The target was the flagellar secretion chaperone FliS from Bacillus subtilis.

Target sequence: MAIQNPYTAYQQNSVNTATPGELTLMLYNGCLKFIRLAAQAIENDDMERKNENLIKAQNIIQELNFTLNRNIELSASMGAMYDYMYRRLVQANIKNDTGMLAEVEGYVTDFRDAWKQAIQSERKDRHGSGGIA

Starting nanobody, numbered sequentially: QLQLVESGGGLVQAGGSMRLSCAASGTSKANYMGWHRQAPGKQRELVARILFRATEYDDSVKGRFTISRDNTKNTVYLQMNSLKVEDTAVYYCAAAYMNVNTLGLERDYWGQGTQVTVSS

Modelled complex:
């Protein structure tokens, strides 16, 4: 039967059992998709699709912010960035401003790319030195 | 164990410039590198940081301070221009790494601090 929770279906359609870091990477990629779809919707004067996609992007930002380990003093800086991204997406939605969307897309791209590198670096460290790979 | 070593502090006249450096031991790039400061009787506060590639500055230093990093040396710099007496503080280097199994920064690391004194 069809899966009722879209988030669960998203996980099941992914590569096997994803690690927490890989799940975060999927969230960044989803956020980028929804921002880009919202920008296209603004260009096509489709306010319903714009709102739908921006709400999805905002929900992803909230999930990322919710999962932060707040026992780490420096995680406040990540939280502040997620808070800014959320507010900027709200402003972009109200003003139909694709420039604000491009700004947020840039930040999410930076986070996604750095996260990819962190995943790859962690895998290399776990497998040791040399060409064993 | 990551170790952070600050350098470059000292005494400078108001209006002057100073550059702080912080080298991280180890070969892995920190995902967060930044500068925080603590003035006498105050709590430690953010000055400037790089989180992945996104920068942030405290409003009091915007336009006067510039943070940069050299990933090949795992080093972060703080160029401080137009210094004011209120910039007097101990400046701490901070770094943190992503833990791919915890969805965020895992631990923070702090240097021992370097004194910056701005005289009038």
């Amino acid at each position: 039967m069809a899966i009722q929770n879209p988030y669960t279906a998203y996980q099941q359609n992914s590569v096997n059992t994803a690690t927490p870091g890989e799940l975060t990477l999927m969230l960044y990629n989803g956020c980028l998709k929804f921002i880009r779809l919202a920008a296209q919707a603004i260009e096509n004067d489709d306010m319903e699709r714009k709102n739908e996609n921006l709400i999805k992007a905002q929900n992803i930002i909230q999930e990322l912010n919710f999962t932060l380990n707040r026992n780490i003093e420096l995680s406040a800086s990540m939280g502040a960035m997620y808070d800014y991204m959320y507010r900027r997406l709200v402003q972009a939605n109200i003003k139909n401003d694709t420039g604000m969307l491009a700004e947020v897309e840039g930040y999410v791209t930076d986070f996604r790319d750095a996260w990819k590198q962190a995943i790859q670096s962690e895998r290399k460290d776990r497998h040791g030195s040399g060409g064993i790979a | 164990q990551l170790q952070l070593v600050e350098s470059g502090g000292g005494l400078v006249q108001a209006g002057g410039s100073m550059r702080l450096s912080c080298a991280a031991s180890g070969t892995s790039k920190a995902n967060y590198m930044g500068w925080h400061r603590q003035a006498p009787g105050k709590q430690r506060e953010l000055v400037a940081r790089i989180l992945f590639r996104a920068t942030e500055y405290d409003d009091s230093v915007k336009g006067r301070f510039t943070i940069s990093r050299d990933n090949t040396k795992n080093t972060v710099y703080l160029q401080m221009n137009s210094l004011k007496v209120e910039d007097t503080a101990v400046y701490y280097c901070a770094a943190a790494y992503m833990n791919v199994n915890t969805l965020g920064l895992e631990r923070d690391y702090w240097g021992q601090g370097t004194q910056v004194t701005v005289s009038s």

All structures and binding outcomes here were computed and await experimental testing.

## Variant 1: positions 103 and 108

Binder leucine 103 was changed to histidine and aspartate 108 to phenylalanine. The leucine had touched target Pro20, and the aspartate target Leu74, near the like-charged Glu73. With both edits introduced, predicted binding was about the same, and the starting design remained the template. No reliable structure emerged to show why.

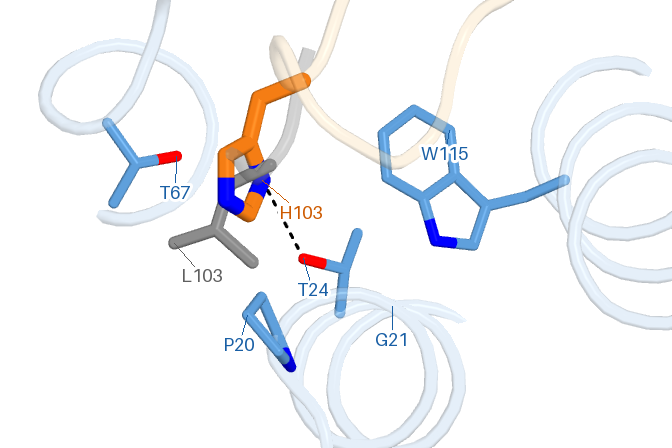
Leucine 103 to histidine near target Pro20, with the old side chain gray, the new orange and target residues blue. Throughout, dashed lines are the polar contacts of just the one model drawn; only those that persist from model to model count as bonds in the text.

## Variant 2: positions 100 and 108

Valine 100 to glycine accompanied aspartate 108 to lysine. The valine had rested against target Gly21, Ala118, Ile119 and Glu122. This variant was expected to bind less tightly than the template. Its placement was uncertain, though glycine presumably sacrificed nonpolar contact.

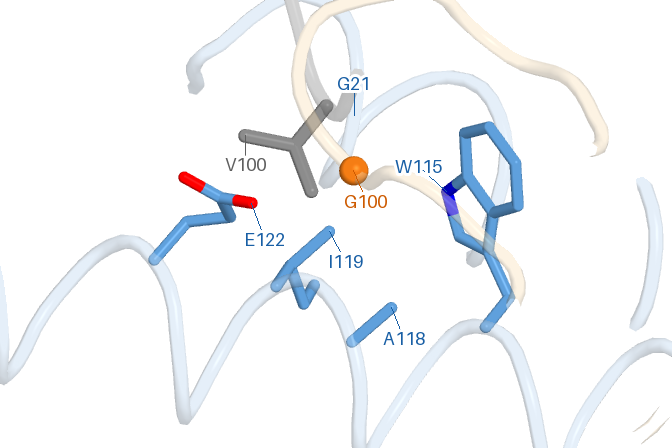
Valine 100 to glycine near target Ala118 and Ile119.

## Variant 3: positions 52 and 101

Phenylalanine 52 to leucine altered a CDR2 contact with target Phe111 and Ala114, while asparagine 101 to arginine replaced a CDR3 residue without a steady partner. Carrying both, the binder was predicted to bind far better and became the template.

Leu52 kept those contacts and added target Asp110. Arg101 formed a salt bridge with target Glu122, despite the nearby positive Arg126, and the backbone of binder Leu105 gained a hydrogen bond to target Ser75. Better fit and charge pairing may both have contributed.

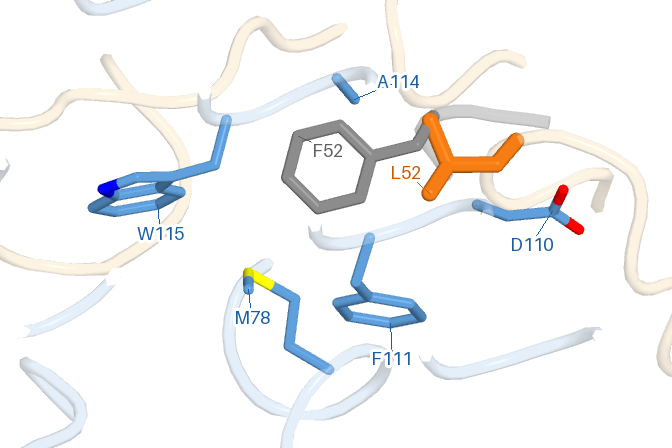
Phenylalanine 52 to leucine near target Asp110, Phe111 and Ala114.

## Variant 4: positions 52 and 108

Leucine 52 to histidine, against target Phe111, came with aspartate 108 to leucine. The aspartate had hydrogen-bonded to the backbone of target Leu74. When these were introduced, the modelled complex was far weaker. Its geometry was unresolved, but polar histidine may have suited the largely nonpolar patch poorly.

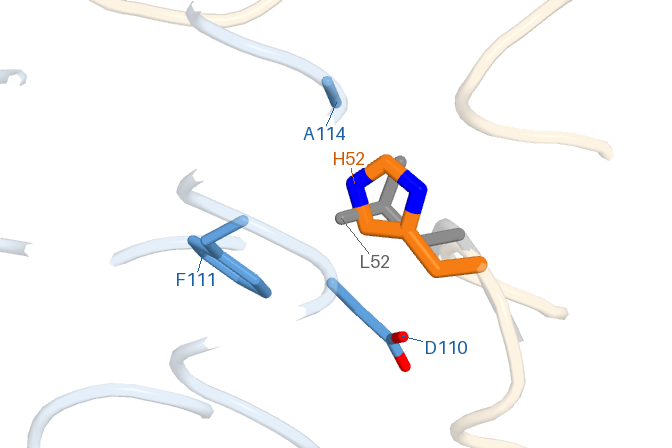
Leucine 52 to histidine near target Phe111 and Ala114.

## Variant 5: positions 52, 101 and 103

Two reversions, leucine 52 to phenylalanine and arginine 101 to asparagine, joined leucine 103 to glutamine. Leu103 had lain against target Pro20 and Trp115. The variant was computed to bind less tightly than the template. Position 52 lost target Asp110, the bridge to target Glu122 disappeared, and Gln103 only grazed the surface. Any of these losses could have mattered.

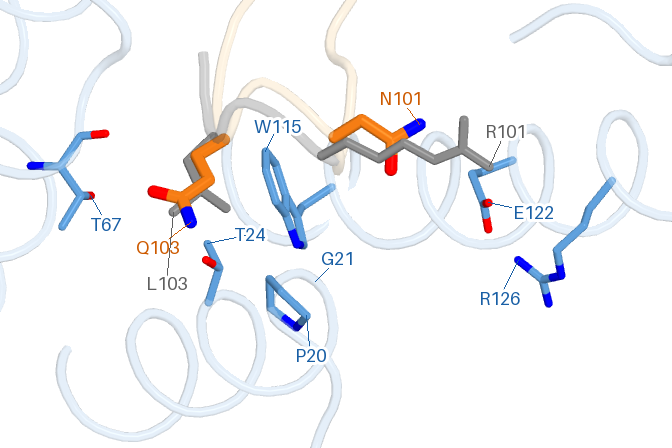
Leucine 103 to glutamine and arginine 101 to asparagine near target Pro20, Trp115 and Glu122.

## Variant 6: positions 95 and 105

Alanine 95 to tryptophan was paired with leucine 105 to serine. The alanine had brushed target Leu74, while the leucine had covered target Leu74, Ser75 and Met78. So edited, the binder was predicted to bind worse. Trp95 found no steady partner and Ser105 kept only Leu74, suggesting a loss of packing that new hydrogen bonds to target Glu73 could not offset.

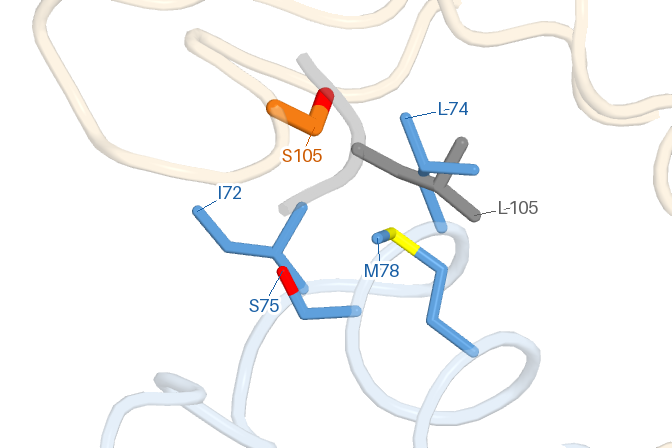
Leucine 105 to serine near target Leu74, Ser75 and Met78.

## Variant 7: positions 54, 101 and 103

Alanine 54 to valine came with arginine 101 to asparagine and leucine 103 to glycine. The alanine had touched target Met81 and Tyr107. With all three introduced, the predicted complex was far weaker. No dependable arrangement was found, although removing both a salt bridge and a nonpolar side chain was plausibly costly.

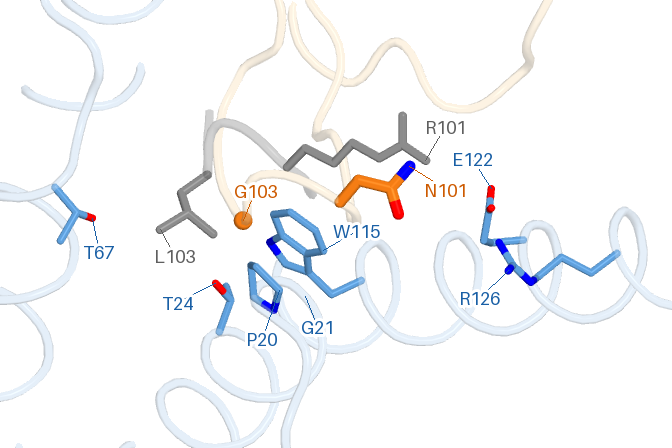
Leucine 103 to glycine and arginine 101 to asparagine near target Pro20, Trp115 and Glu122.

## Variant 8: positions 98 and 100

Methionine 98 to valine and valine 100 to phenylalanine altered two residues lining the target helix from Phe111 to Glu122. In the prediction, this variant probably bound less tightly than the template. Both new residues reached target Arg123, but Val98 lost target Phe111 and Phe100 lost target Trp115, perhaps reflecting a poorer fit to these rings.

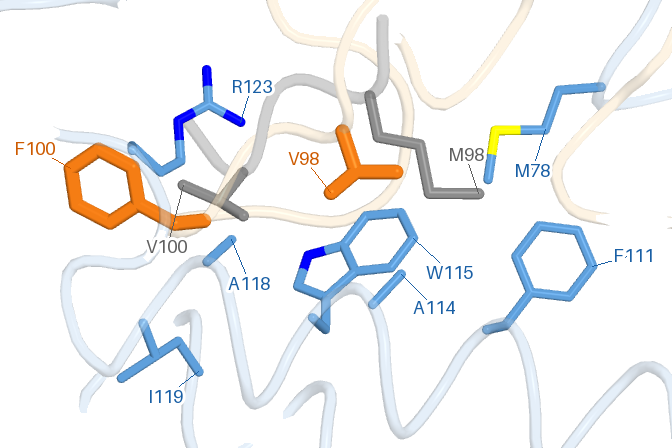
Valine 100 to phenylalanine and methionine 98 to valine near target Phe111, Trp115 and Arg123.

## Variant 9: positions 99 and 107

Asparagine 99 to glutamate and arginine 107 to isoleucine replaced residues that had skimmed target Trp115 and Ile72, respectively. Carrying them, the binder was expected to bind like the template, which was retained. It shifted on the target, and Ile107 made a backbone hydrogen bond to target Glu73. Contacts gained by CDR1 may have balanced those lost by CDR2.

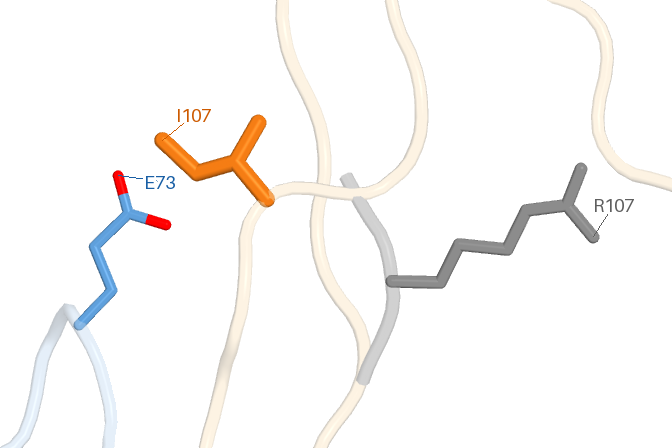
Arginine 107 to isoleucine near target Glu73, with the old binder laid onto the new pose.

## Variant 10: positions 32 and 98

Tyrosine 32 to lysine accompanied methionine 98 to tryptophan. The tyrosine had contacted target Leu74 and Ser77, and the methionine target Phe111, Ala114 and Trp115. Once both were introduced, the modelled complex was far weaker. Lys32 hydrogen-bonded to Ser77 and Trp98 added target Tyr28 and Met78, but binder positions 32, 96 and 105 all lost Leu74. Uncovering that leucine may have outweighed the gains.

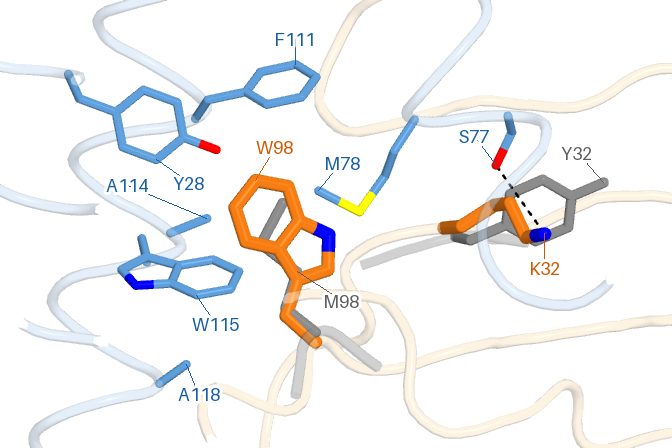
Methionine 98 to tryptophan and tyrosine 32 to lysine near target Ser77, Met78 and Trp115.

## Variant 11: positions 101, 102 and 108

The edits were arginine 101 to asparagine, threonine 102 to valine and aspartate 108 to threonine. Thr102 had lightly touched target Asn69 and Ile72. The variant was predicted to bind about as tightly as the template and was not kept. Val102 settled against Ile72, and Asn101 still touched target Glu122. Relief of repulsion between position 108 and target Glu73 may have helped offset the lost salt bridge.

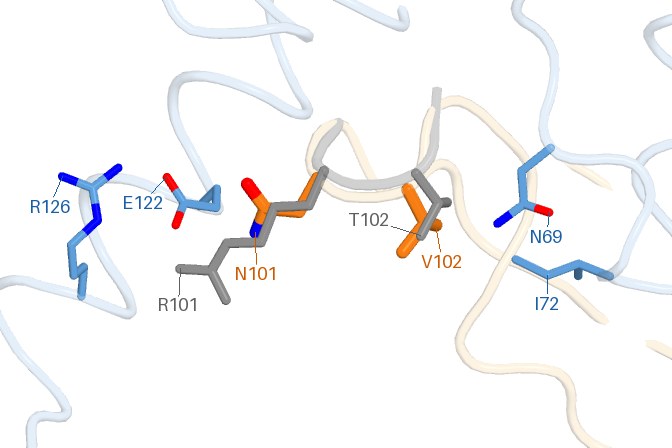
Arginine 101 to asparagine and threonine 102 to valine near target Ile72 and Glu122.

## Variant 12: positions 28, 102 and 106

Serine 28 to isoleucine, threonine 102 to valine and glutamate 106 to serine altered residues with little or no target contact. With these, the binder was computed to bind better and became the template. Only Ser106 even brushed the target, at Ile72, so direct contacts did not explain the gain. Elsewhere, binder Met98 regained target Met78.

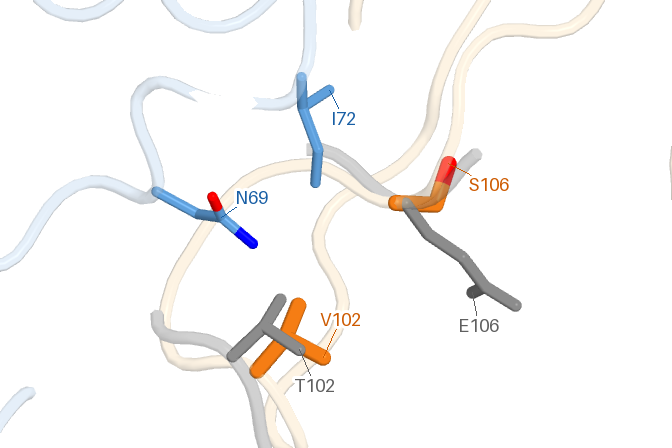
Threonine 102 to valine and glutamate 106 to serine near target Asn69 and Ile72.

## Variant 13: positions 52, 98 and 103

Leucine 52 to tryptophan, methionine 98 to valine and leucine 103 to threonine changed residues gathered around target Phe111 and Trp115. When they were introduced, the predicted complex was far weaker. Without a trustworthy structure, crowding at 52 and lost packing at 98 and 103 remained conjectures.

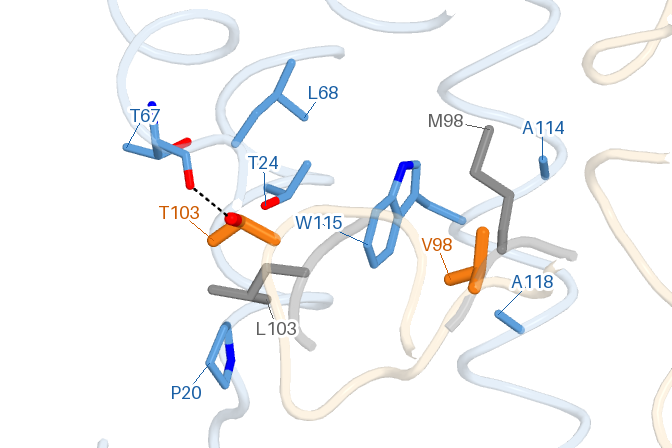
Leucine 103 to threonine and methionine 98 to valine near target Pro20 and Trp115.

## Variant 14: positions 101, 105 and 106

Arginine 101 to histidine, leucine 105 to isoleucine and serine 106 to tryptophan replaced residues beside target Glu122, Leu74 and Ile72, respectively. This variant was expected to bind far less tightly than the template. His101 exchanged the salt bridge for a hydrogen bond, Ile105 preserved its packing, and Trp106 scarcely met the target. Binder Ala54 and Met98 lost target Met81 and Met78, hinting at wider loosening.

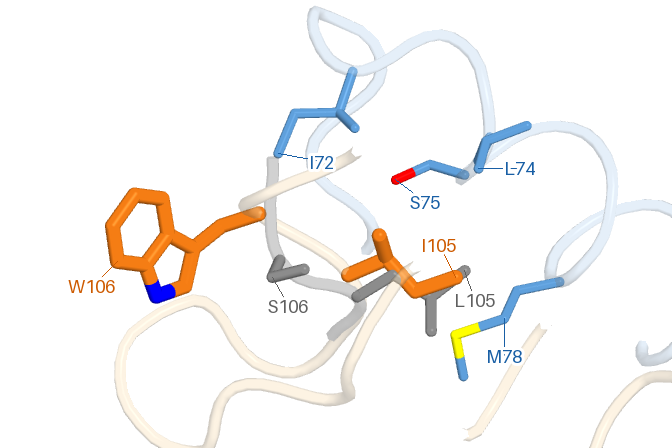
Leucine 105 to isoleucine and serine 106 to tryptophan near target Ile72, Leu74 and Met78.

## Variant 15: positions 101 and 106

Arginine 101 to asparagine and serine 106 to glutamate restored the original residues beside target Glu122 and Ile72. Bearing both, the binder was predicted to bind far worse. Each restored residue only grazed its neighbor. Losing the salt bridge while making CDR3 more negative may have been unfavorable near the target's acidic groups.

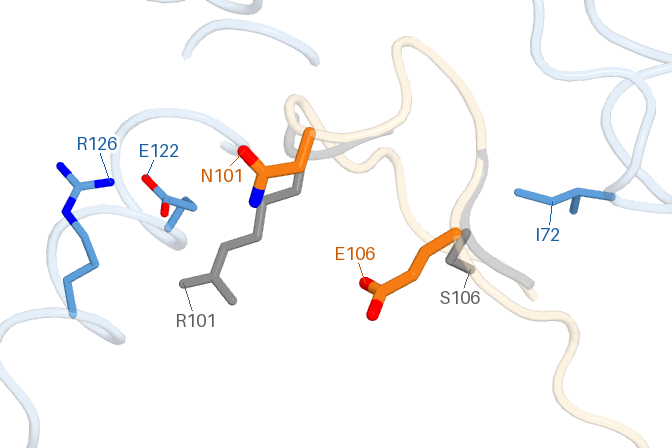
Arginine 101 to asparagine and serine 106 to glutamate near target Ile72 and Glu122.

## Variant 16: positions 99 and 108

Asparagine 99 to aspartate accompanied aspartate 108 to alanine. Asn99 had brushed target Trp115, while Asp108 had hydrogen-bonded to the target backbone at Glu73 and Leu74, close to the glutamate's negative charge. With both edits introduced, the modelled complex was tighter, and they were kept.

Asp99 remained peripheral, Ala108 retained contact with Leu74, and binder Val102 gained target Ile72, although binder Arg101 lost its salt bridge. Removing the repulsion may have been worth more than the hydrogen bonds.

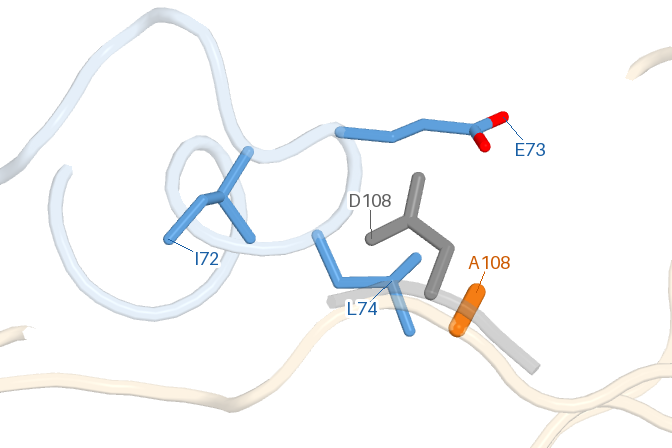
Aspartate 108 to alanine near target Glu73 and Leu74.

## What the predictions favored

Variant 16 was the best design overall, with far better predicted binding than the start: QLQLVESGGGLVQAGGSMRLSCAASGTIKANYMGWHRQAPGKQRELVARILLRATEYDDSVKGRFTISRDNTKNTVYLQMNSLKVEDTAVYYCAAAYMDVRVLGLSRAYWGQGTQVTVSS

It carried Ile28, Leu52, Asp99, Arg101, Val102, Ser106 and Ala108, and its interface was modelled with confidence.

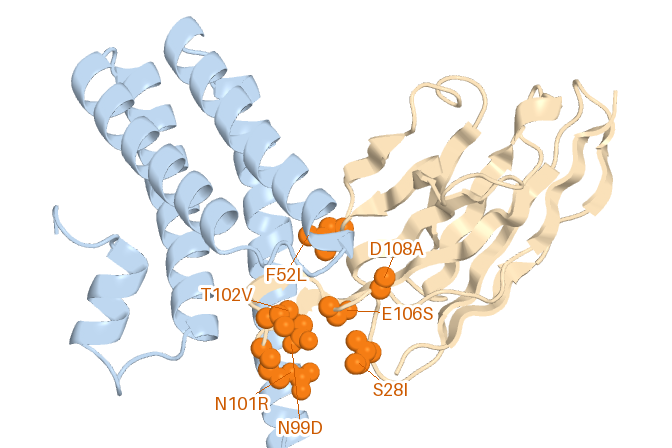
The final complex, with the target pale blue, the binder pale orange and side chains differing from the start as orange spheres.

The predictions favored medium-sized nonpolar side chains against the target's helices. Binder Leu51, Leu52, Met98, Val100 and Leu103 covered the surface around target Met78, Phe111, Trp115 and Ile119, while binder Tyr32, Leu105 and Ala108 surrounded target Leu74. Binder Ala54 met target Met81, and binder Arg49 and Arg53 made polar links to target Ser77 and Asp110.

They also favored a small neutral residue at binder position 108, near target Glu73, and arginine at 101, although its salt bridge was not indispensable. Because edits always came in groups, individual preferences remained inferences. The changes to avoid appeared to be aromatic rings at binder positions 52 and 98, lysine at 32, and tiny or polar replacements at 100, 103 and 105, with histidine at 103 a possible exception.